Client: The target is a glutaredoxin from Gammaproteobacteria: MKILEKIKNQISSNNIIIYMKGSPNNPKCGFSSKAVKIISYYTNKFVYIDVLENENIRSFLPQYSHWPTFPQIWINGKFIGGCDIIVKMFNNGELKKMINNKK

The starting binder is this nanobody: EVQLVESGGGLVQAGGSLRLSCVASGITLGIYPAAWYRQPPGNERDWVATIGGDSTYYADSVKGRFTVSRDNAKNTLYLQMNSLEPEDTATYYCWDSIYNIWGQGTLVTVSS

Co-folded model of the target and the binder:
Amino acid sequence: MKILEKIKNQISSNNIIIYMKGSPNNPKCGFSSKAVKIISYYTNKFVYIDVLENENIRSFLPQYSHWPTFPQIWINGKFIGGCDIIVKMFNNGELKKMINNKK
Amino acid sequence: EVQLVESGGGLVQAGGSLRLSCVASGITLGIYPAAWYRQPPGNERDWVATIGGDSTYYADSVKGRFTVSRDNAKNTLYLQMNSLEPEDTATYYCWDSIYNIWGQGTLVTVSS
Repeated sequence: MKILEKIKNQISSNNIIIYMKGSPNNPKCGFSSKAVKIISYYTNKFVYIDVLENENIRSFLPQYSHWPTFPQIWINGKFIGGCDIIVKMFNNGELKKMINNKK
Repeated sequence: EVQLVESGGGLVQAGGSLRLSCVASGITLGIYPAAWYRQPPGNERDWVATIGGDSTYYADSVKGRFTVSRDNAKNTLYLQMNSLEPEDTATYYCWDSIYNIWGQGTLVTVSS
């Protein structure tokens, strides 16, 4: 399977997927740590990919998203952004709406 | 309803400048990732620039010549294009990540 098809399948198959450095229980960078803490405040039903253990995804996801840094947060197939955007969405209440899957 | 409308395209001589606008209605552009793409005649749509939060990113072919920006008070995304080259000829589209929608495009033609 081409890596782009794998990434597309991961994004489409999961309501919330976080591409991060490390894991939720052992994050390897402060931005990944903050982003996953914020998501975890609202839900434990999310998937993560540790890009430090998935070199092909680390290399190809930025080409796909045109966003060069991690974490990358994808909700309901939509690219939400990184840590700074998640923080702003947490503070303005939009994250709660998006995680609750309001139509 | 949700809509993106591009404008500002036209015919320009090589070395010239144009500023494209993308006005959003039915949505607020806000801080979320938004982008410019372009489709040269007979070719696939290519990424040009992305803005999200306080960050901007550019394709190598346009770095130093193009600037993407956003005015949230006007709910508008901009692309300032300087030092235009014939290879920049394309229909330019804006894209919003949250609604995953595209505008109808604005044609830029750069003549030598």

How does it sit?

Consultant: All structures and binding changes here are computed, not measured. Numbering runs sequentially along each chain, without an antibody scheme.

In the binder's CDR1, Ile31, Tyr32 and Pro33 cover a largely hydrophobic target surface of Trp67, Phe79, Ile80, Ile85, Lys88 and Met89. Framework Trp47 and CDR2's Thr50 and Tyr57 meet the target's His66–Pro68 loop. CDR2's Asp54 forms a salt bridge with target Lys88, and CDR3's Ser97 hydrogen-bonds to the backbone of target Phe79.

Client: What does changing the binder's glycine 53 to leucine do to binding?

Consultant: It is predicted to impair it. This CDR2 glycine only grazes target Asp84, Ile85 and Lys88, and with leucine no reliable pose emerges. There may be little room for a side chain.

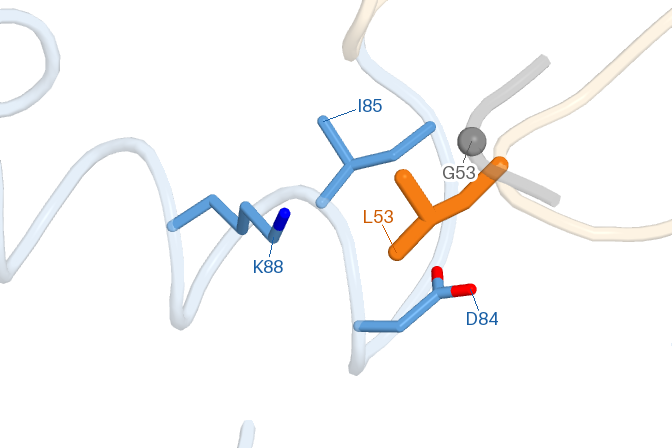
Glycine 53 to leucine, with the old residue gray, the new orange, and target Asp84, Ile85 and Lys88 blue. Each close-up shows one of several predicted models, with close polar atoms joined by dashes; the text goes by what most predictions agree on, which may be fewer bonds.

Client: What happens with glycine 52 to histidine?

Consultant: Predicted binding decreases. Gly52, also in CDR2, lightly brushes target Trp67 and Ile85. Histidine leaves the binder's placement uncertain, perhaps because its ring crowds them.

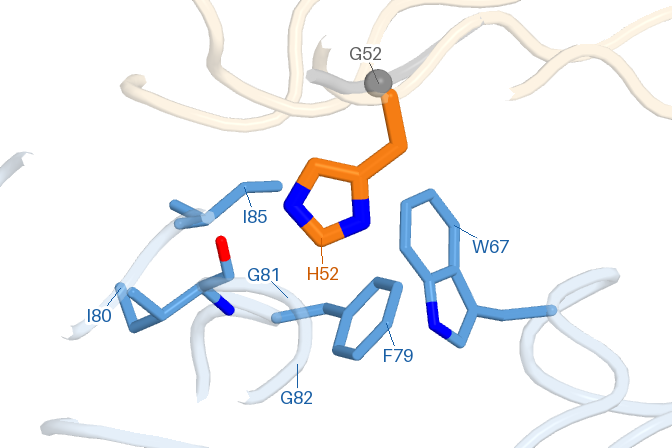
Glycine 52 to histidine, overlaid on the earlier pose, near target Trp67 and Ile85.

Client: Does proline 33 to phenylalanine hold the target more firmly than the current lead does?

Consultant: No, less firmly, by prediction. Pro33 nestles against target Trp67, Phe79, Ile80 and Ile85, whereas the variant has no convincing fit. Hydrophobicity alone seems insufficient here.

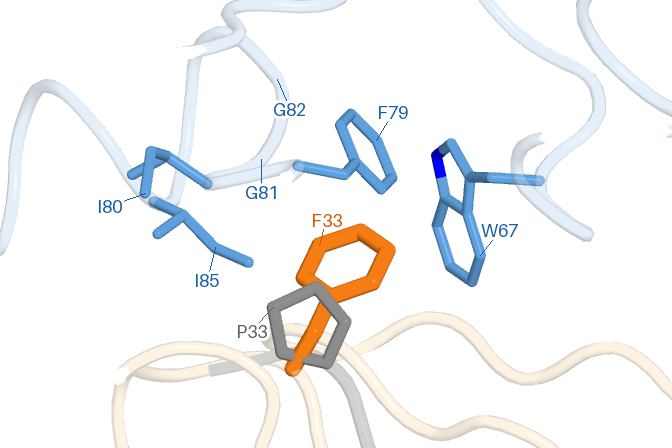
Proline 33 to phenylalanine, among target Trp67, Phe79, Ile80 and Ile85.

Client: After glycine 52 to leucine, does the nanobody bind more or less avidly?

Consultant: Less avidly, the predictions suggest. The light contact with target Trp67 and Ile85 gives way to an uncertain pose. An aliphatic chain fails as histidine does, pointing to size.

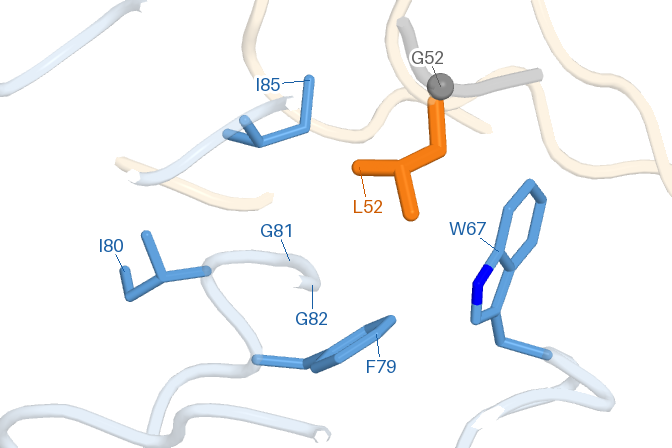
Glycine 52 to leucine, beside target Trp67, Gly81 and Ile85.

Client: Would tyrosine 57 to arginine, serine 97 to alanine and tyrosine 99 to leucine compromise the hold?

Consultant: Yes, a weaker hold is expected, with no clear pose. Arginine replaces the ring lying on target Trp67 and Pro68, and alanine lacks a hydroxyl to offer target Phe79. CDR3's Tyr99 has no consistent contact to lose. The blame cannot be apportioned.

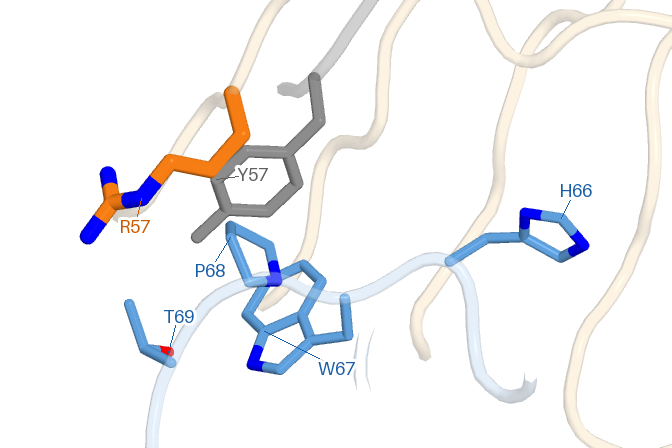
Tyrosine 57 to arginine, beside target Trp67 and Pro68.

Client: How does tyrosine 32 to aspartate affect binding?

Consultant: It impairs computed binding. Tyr32 rests on target Ile85 and Met89, and the variant finds no dependable placement. Burying a charge against those nonpolar side chains is probably costly.

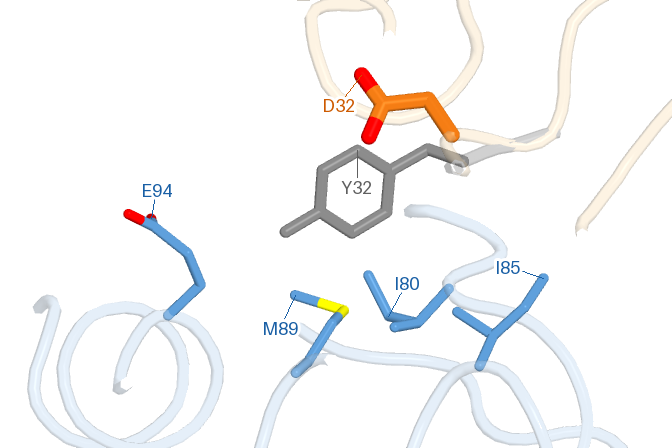
Tyrosine 32 to aspartate, near target Ile85 and Met89.

Client: Suppose the substitution is aspartate 54 to tyrosine.

Consultant: Modelled binding decreases. Neutral tyrosine cannot keep the salt bridge to target Lys88, and the pose becomes doubtful, suggesting that the charge pair helps seat CDR2.

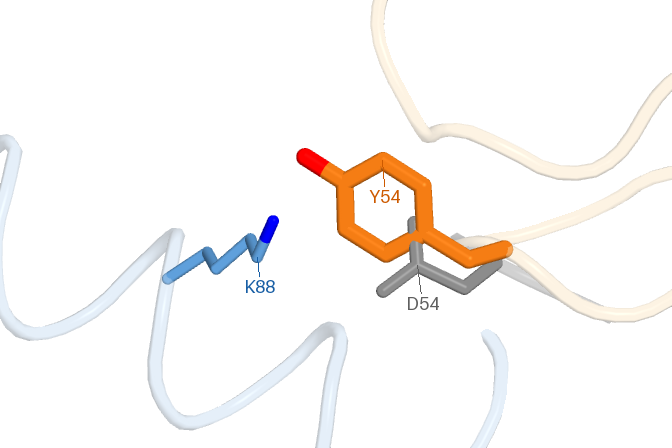
Aspartate 54 to tyrosine, beside target Lys88.

Client: Is the target bound more firmly with leucine 29 to phenylalanine, glycine 53 to aspartate and aspartate 54 to serine?

Consultant: No, less firmly in the prediction, and the arrangement is unresolved. CDR1's Leu29 has no regular target partner. Moving the acid from 54 to 53 might forfeit target Lys88 and repel target Asp84, though this step isolates neither effect.

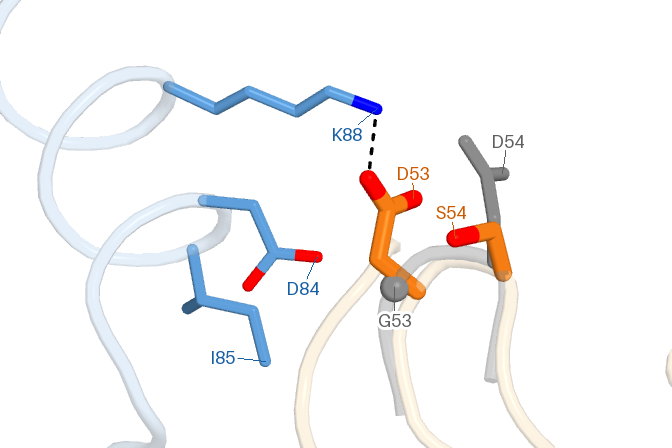
Glycine 53 to aspartate and aspartate 54 to serine, near target Asp84 and Lys88.

Client: Is binding more or less avid after glycine 52 to phenylalanine?

Consultant: Less avid, as modelled. Glycine fits beside target Trp67 and Ile85, while phenylalanine yields no trustworthy pose. Again, space or glycine's backbone flexibility seems to matter.

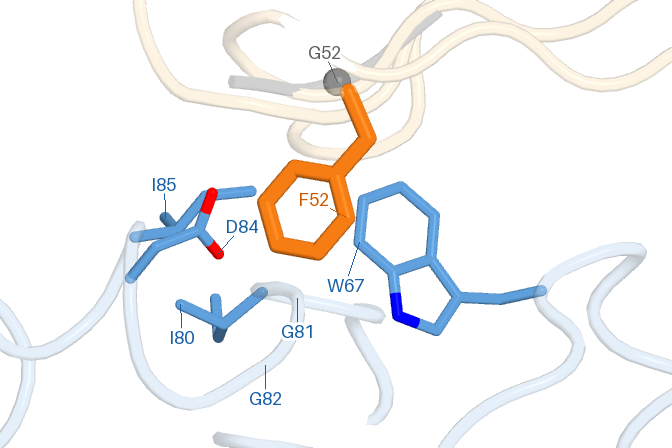
Glycine 52 to phenylalanine, overlaid on the earlier pose, near target Trp67 and Ile85.

Client: Would tyrosine 32 to glycine, glycine 53 to valine and isoleucine 98 to phenylalanine loosen the hold?

Consultant: Yes, that is the prediction, and no definite pose remains. This step removes the ring covering target Ile85 and Met89, adds bulk near target Asp84, and enlarges a CDR3 residue that skims target Lys78, Phe79, Ile80 and Met98. Any of these could contribute.

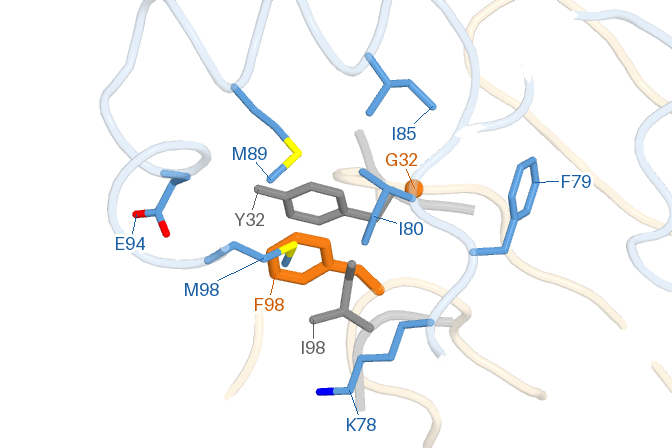
Isoleucine 98 to phenylalanine and tyrosine 32 to glycine, near target Ile80, Met89 and Met98.

Client: And tyrosine 57 to phenylalanine?

Consultant: It improves predicted binding, and this design becomes the current lead. Both rings lie against target Trp67 and Pro68, so the contacts alone don't explain the gain. Shedding the hydroxyl may suit that nonpolar patch.

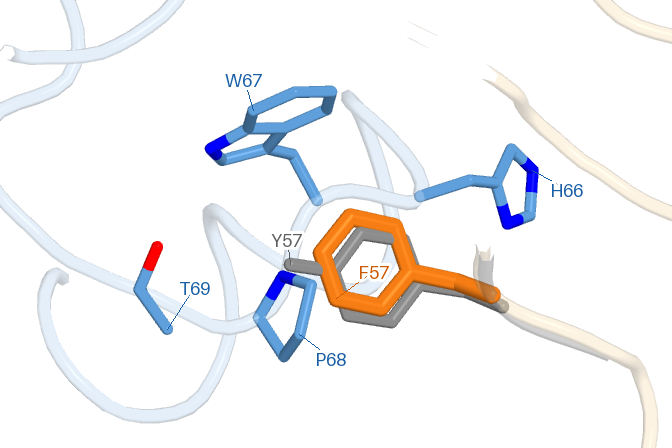
Tyrosine 57 to phenylalanine, beside target Trp67 and Pro68.

Client: What happens with tyrosine 32 to proline, phenylalanine 57 to lysine and isoleucine 98 to valine?

Consultant: Computed binding drops sharply, leaving no credible pose. In the current lead, Tyr32 touches target Met89 and Ile98 skims the strand around target Ile80. Lysine puts a charge where Phe57 meets target Trp67 and Pro68, a plausible but unproven culprit.

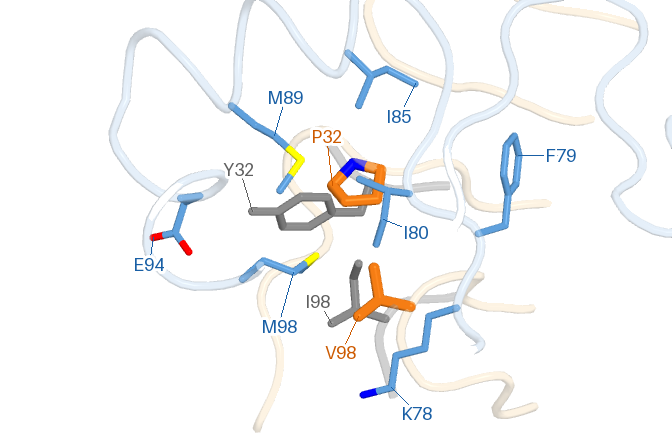
Tyrosine 32 to proline and isoleucine 98 to valine, near target Ile80, Met89 and Met98.

Client: Does asparagine 100 to glutamine leave the target bound more firmly?

Consultant: Yes, more firmly by prediction, so Gln100 joins Phe57 in the current lead. In CDR3, Asn100 makes no lasting contact, but glutamine hydrogen-bonds to the backbone of target Gly77 and leans on target Lys78. Its extra methylene probably supplies the reach. Elsewhere, a contact between binder Tyr37 and target His66 disappears.

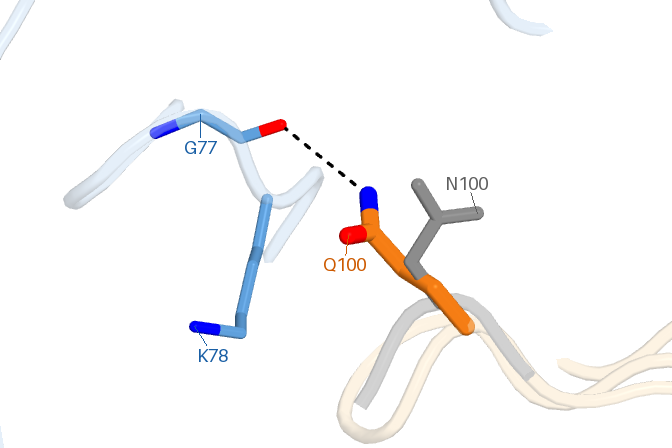
Asparagine 100 to glutamine, beside target Gly77 and Lys78.

Client: After isoleucine 31 to leucine, tyrosine 32 to proline and isoleucine 98 to leucine, does it bind more or less avidly?

Consultant: More avidly, the predictions indicate, and all three are carried forward. Leu31 keeps target Lys88 and trades Ile85 for Met89. Pro32 keeps target Met89 and adds Ile80, while Leu98 stays in marginal contact. Binder Ser55 now meets target Trp67, and binder Pro33 loses target Ile85.

CDR1 seems to settle differently, but no single substitution earns the credit. Pro32 also appears in the earlier step with Lys57, so its companions matter.

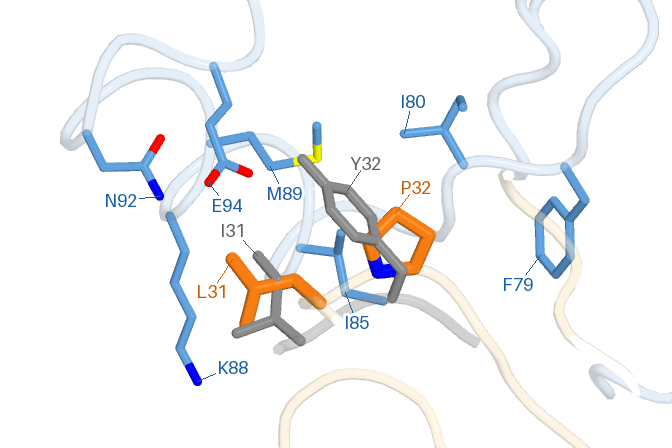
Tyrosine 32 to proline and isoleucine 31 to leucine, near target Ile80, Lys88 and Met89.

Client: Would proline 32 to valine, glycine 52 to tryptophan and serine 55 to glutamate compromise the hold?

Consultant: Yes, severely, as modelled, with no reliable placement. The step alters residues resting on target Ile80, Met89 and Trp67. Tryptophan also fits the pattern of bulk being unwelcome at 52, though its effect isn't isolated.

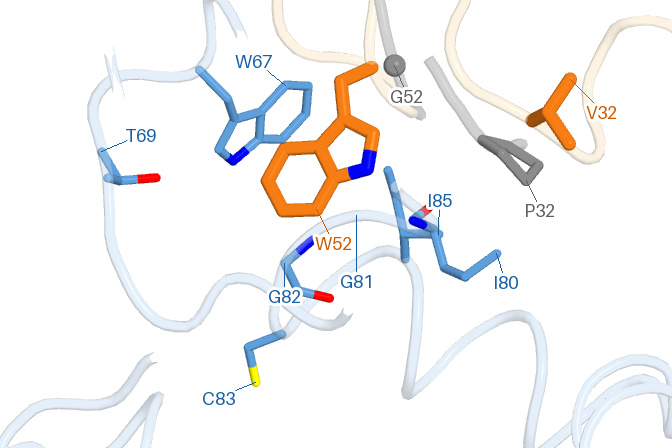
Glycine 52 to tryptophan and proline 32 to valine, overlaid on the earlier pose, near target Trp67, Ile80 and Ile85.

Client: What does leucine 98 to phenylalanine do to binding?

Consultant: It is expected to impair it. Binder Leu98 only grazes target Lys78, Ile80 and Met98, whereas phenylalanine presses against that methionine. The contacts don't explain the loss, but closer packing is evidently no guarantee of a gain.

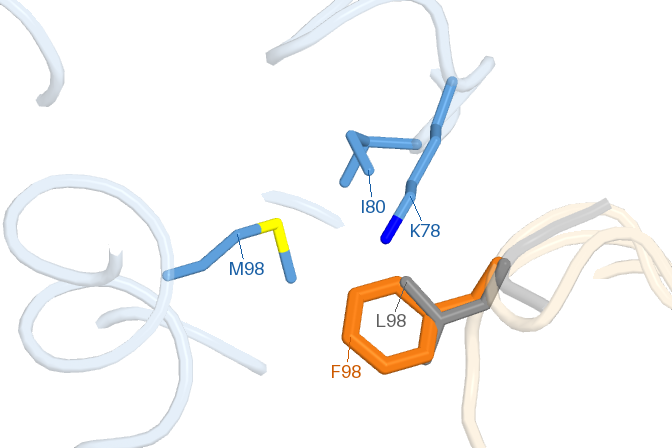
Leucine 98 to phenylalanine, near target Lys78, Ile80 and Met98.

Client: What follows from leucine 31 to glutamine, proline 33 to leucine and phenylalanine 57 to isoleucine?

Consultant: Predicted binding falls steeply, and the pose is indeterminate. Glutamine brings polarity beside target Met89, leucine replaces the compact ring against target Trp67 and Phe79, and isoleucine removes the aromatic face from target Trp67 and Pro68. Each could be harmful.

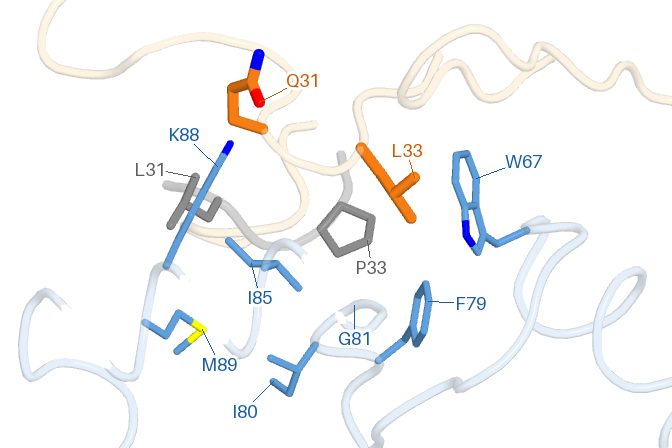
Proline 33 to leucine and leucine 31 to glutamine, near target Trp67, Phe79 and Met89.

Client: Is the target held more firmly with proline 33 to serine?

Consultant: No, far less firmly in the prediction. Proline's packing against target Trp67 and Phe79 gives way to an uncertain pose. Since small, polar serine and large, nonpolar phenylalanine both lose, proline's shape and rigidity probably matter.

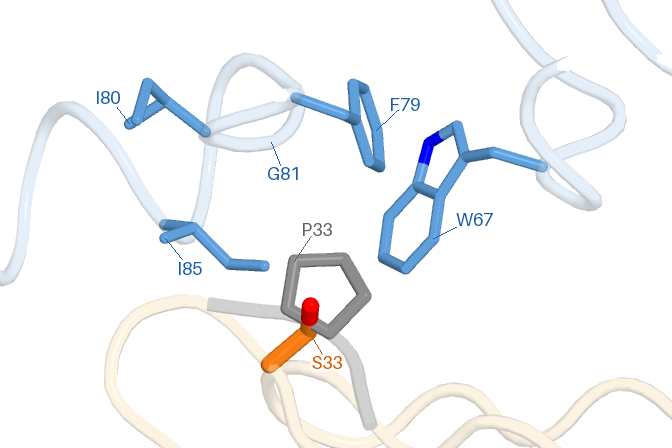
Proline 33 to serine, beside target Trp67 and Phe79.

Client: Which design is best overall?

Consultant: The one carrying Leu31, Pro32, Phe57, Leu98 and Gln100: EVQLVESGGGLVQAGGSLRLSCVASGITLGLPPAAWYRQPPGNERDWVATIGGDSTFYADSVKGRFTVSRDNAKNTLYLQMNSLEPEDTATYYCWDSLYQIWGQGTLVTVSS

It is predicted to bind far better than the start, although confidence in its modelled interface is only moderate.

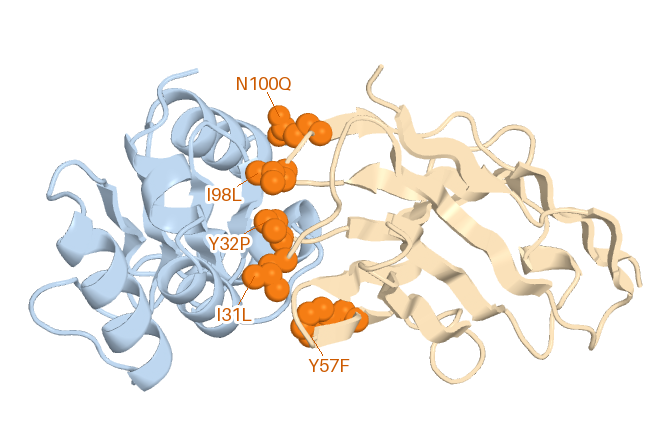
The whole final complex, with the target pale blue, the binder pale orange and side chains that differ from the start as orange spheres.

Client: What does this target want from a binder?

Consultant: The predictions favor nonpolar CDR1 residues over the target's Phe79, Ile80 and Met89: Pro33 especially, with Leu31 and Pro32 supported as a set alongside Leu98. On the target's His66–Pro68 loop, they favor phenylalanine at binder position 57, accompanied by Trp47, Thr50 and Ser55. The preferred polar anchors are Asp54 for target Lys88, and Ser97 and Gln100 for the target backbone at Phe79 and Gly77.

They argue against adding bulk at the binder's Gly52 or Gly53, replacing Pro33, losing the acid at 54, and placing aspartate at 32 or phenylalanine at 98. Nonaromatic residues at 57 also look unfavorable, though that evidence comes only from combined substitutions.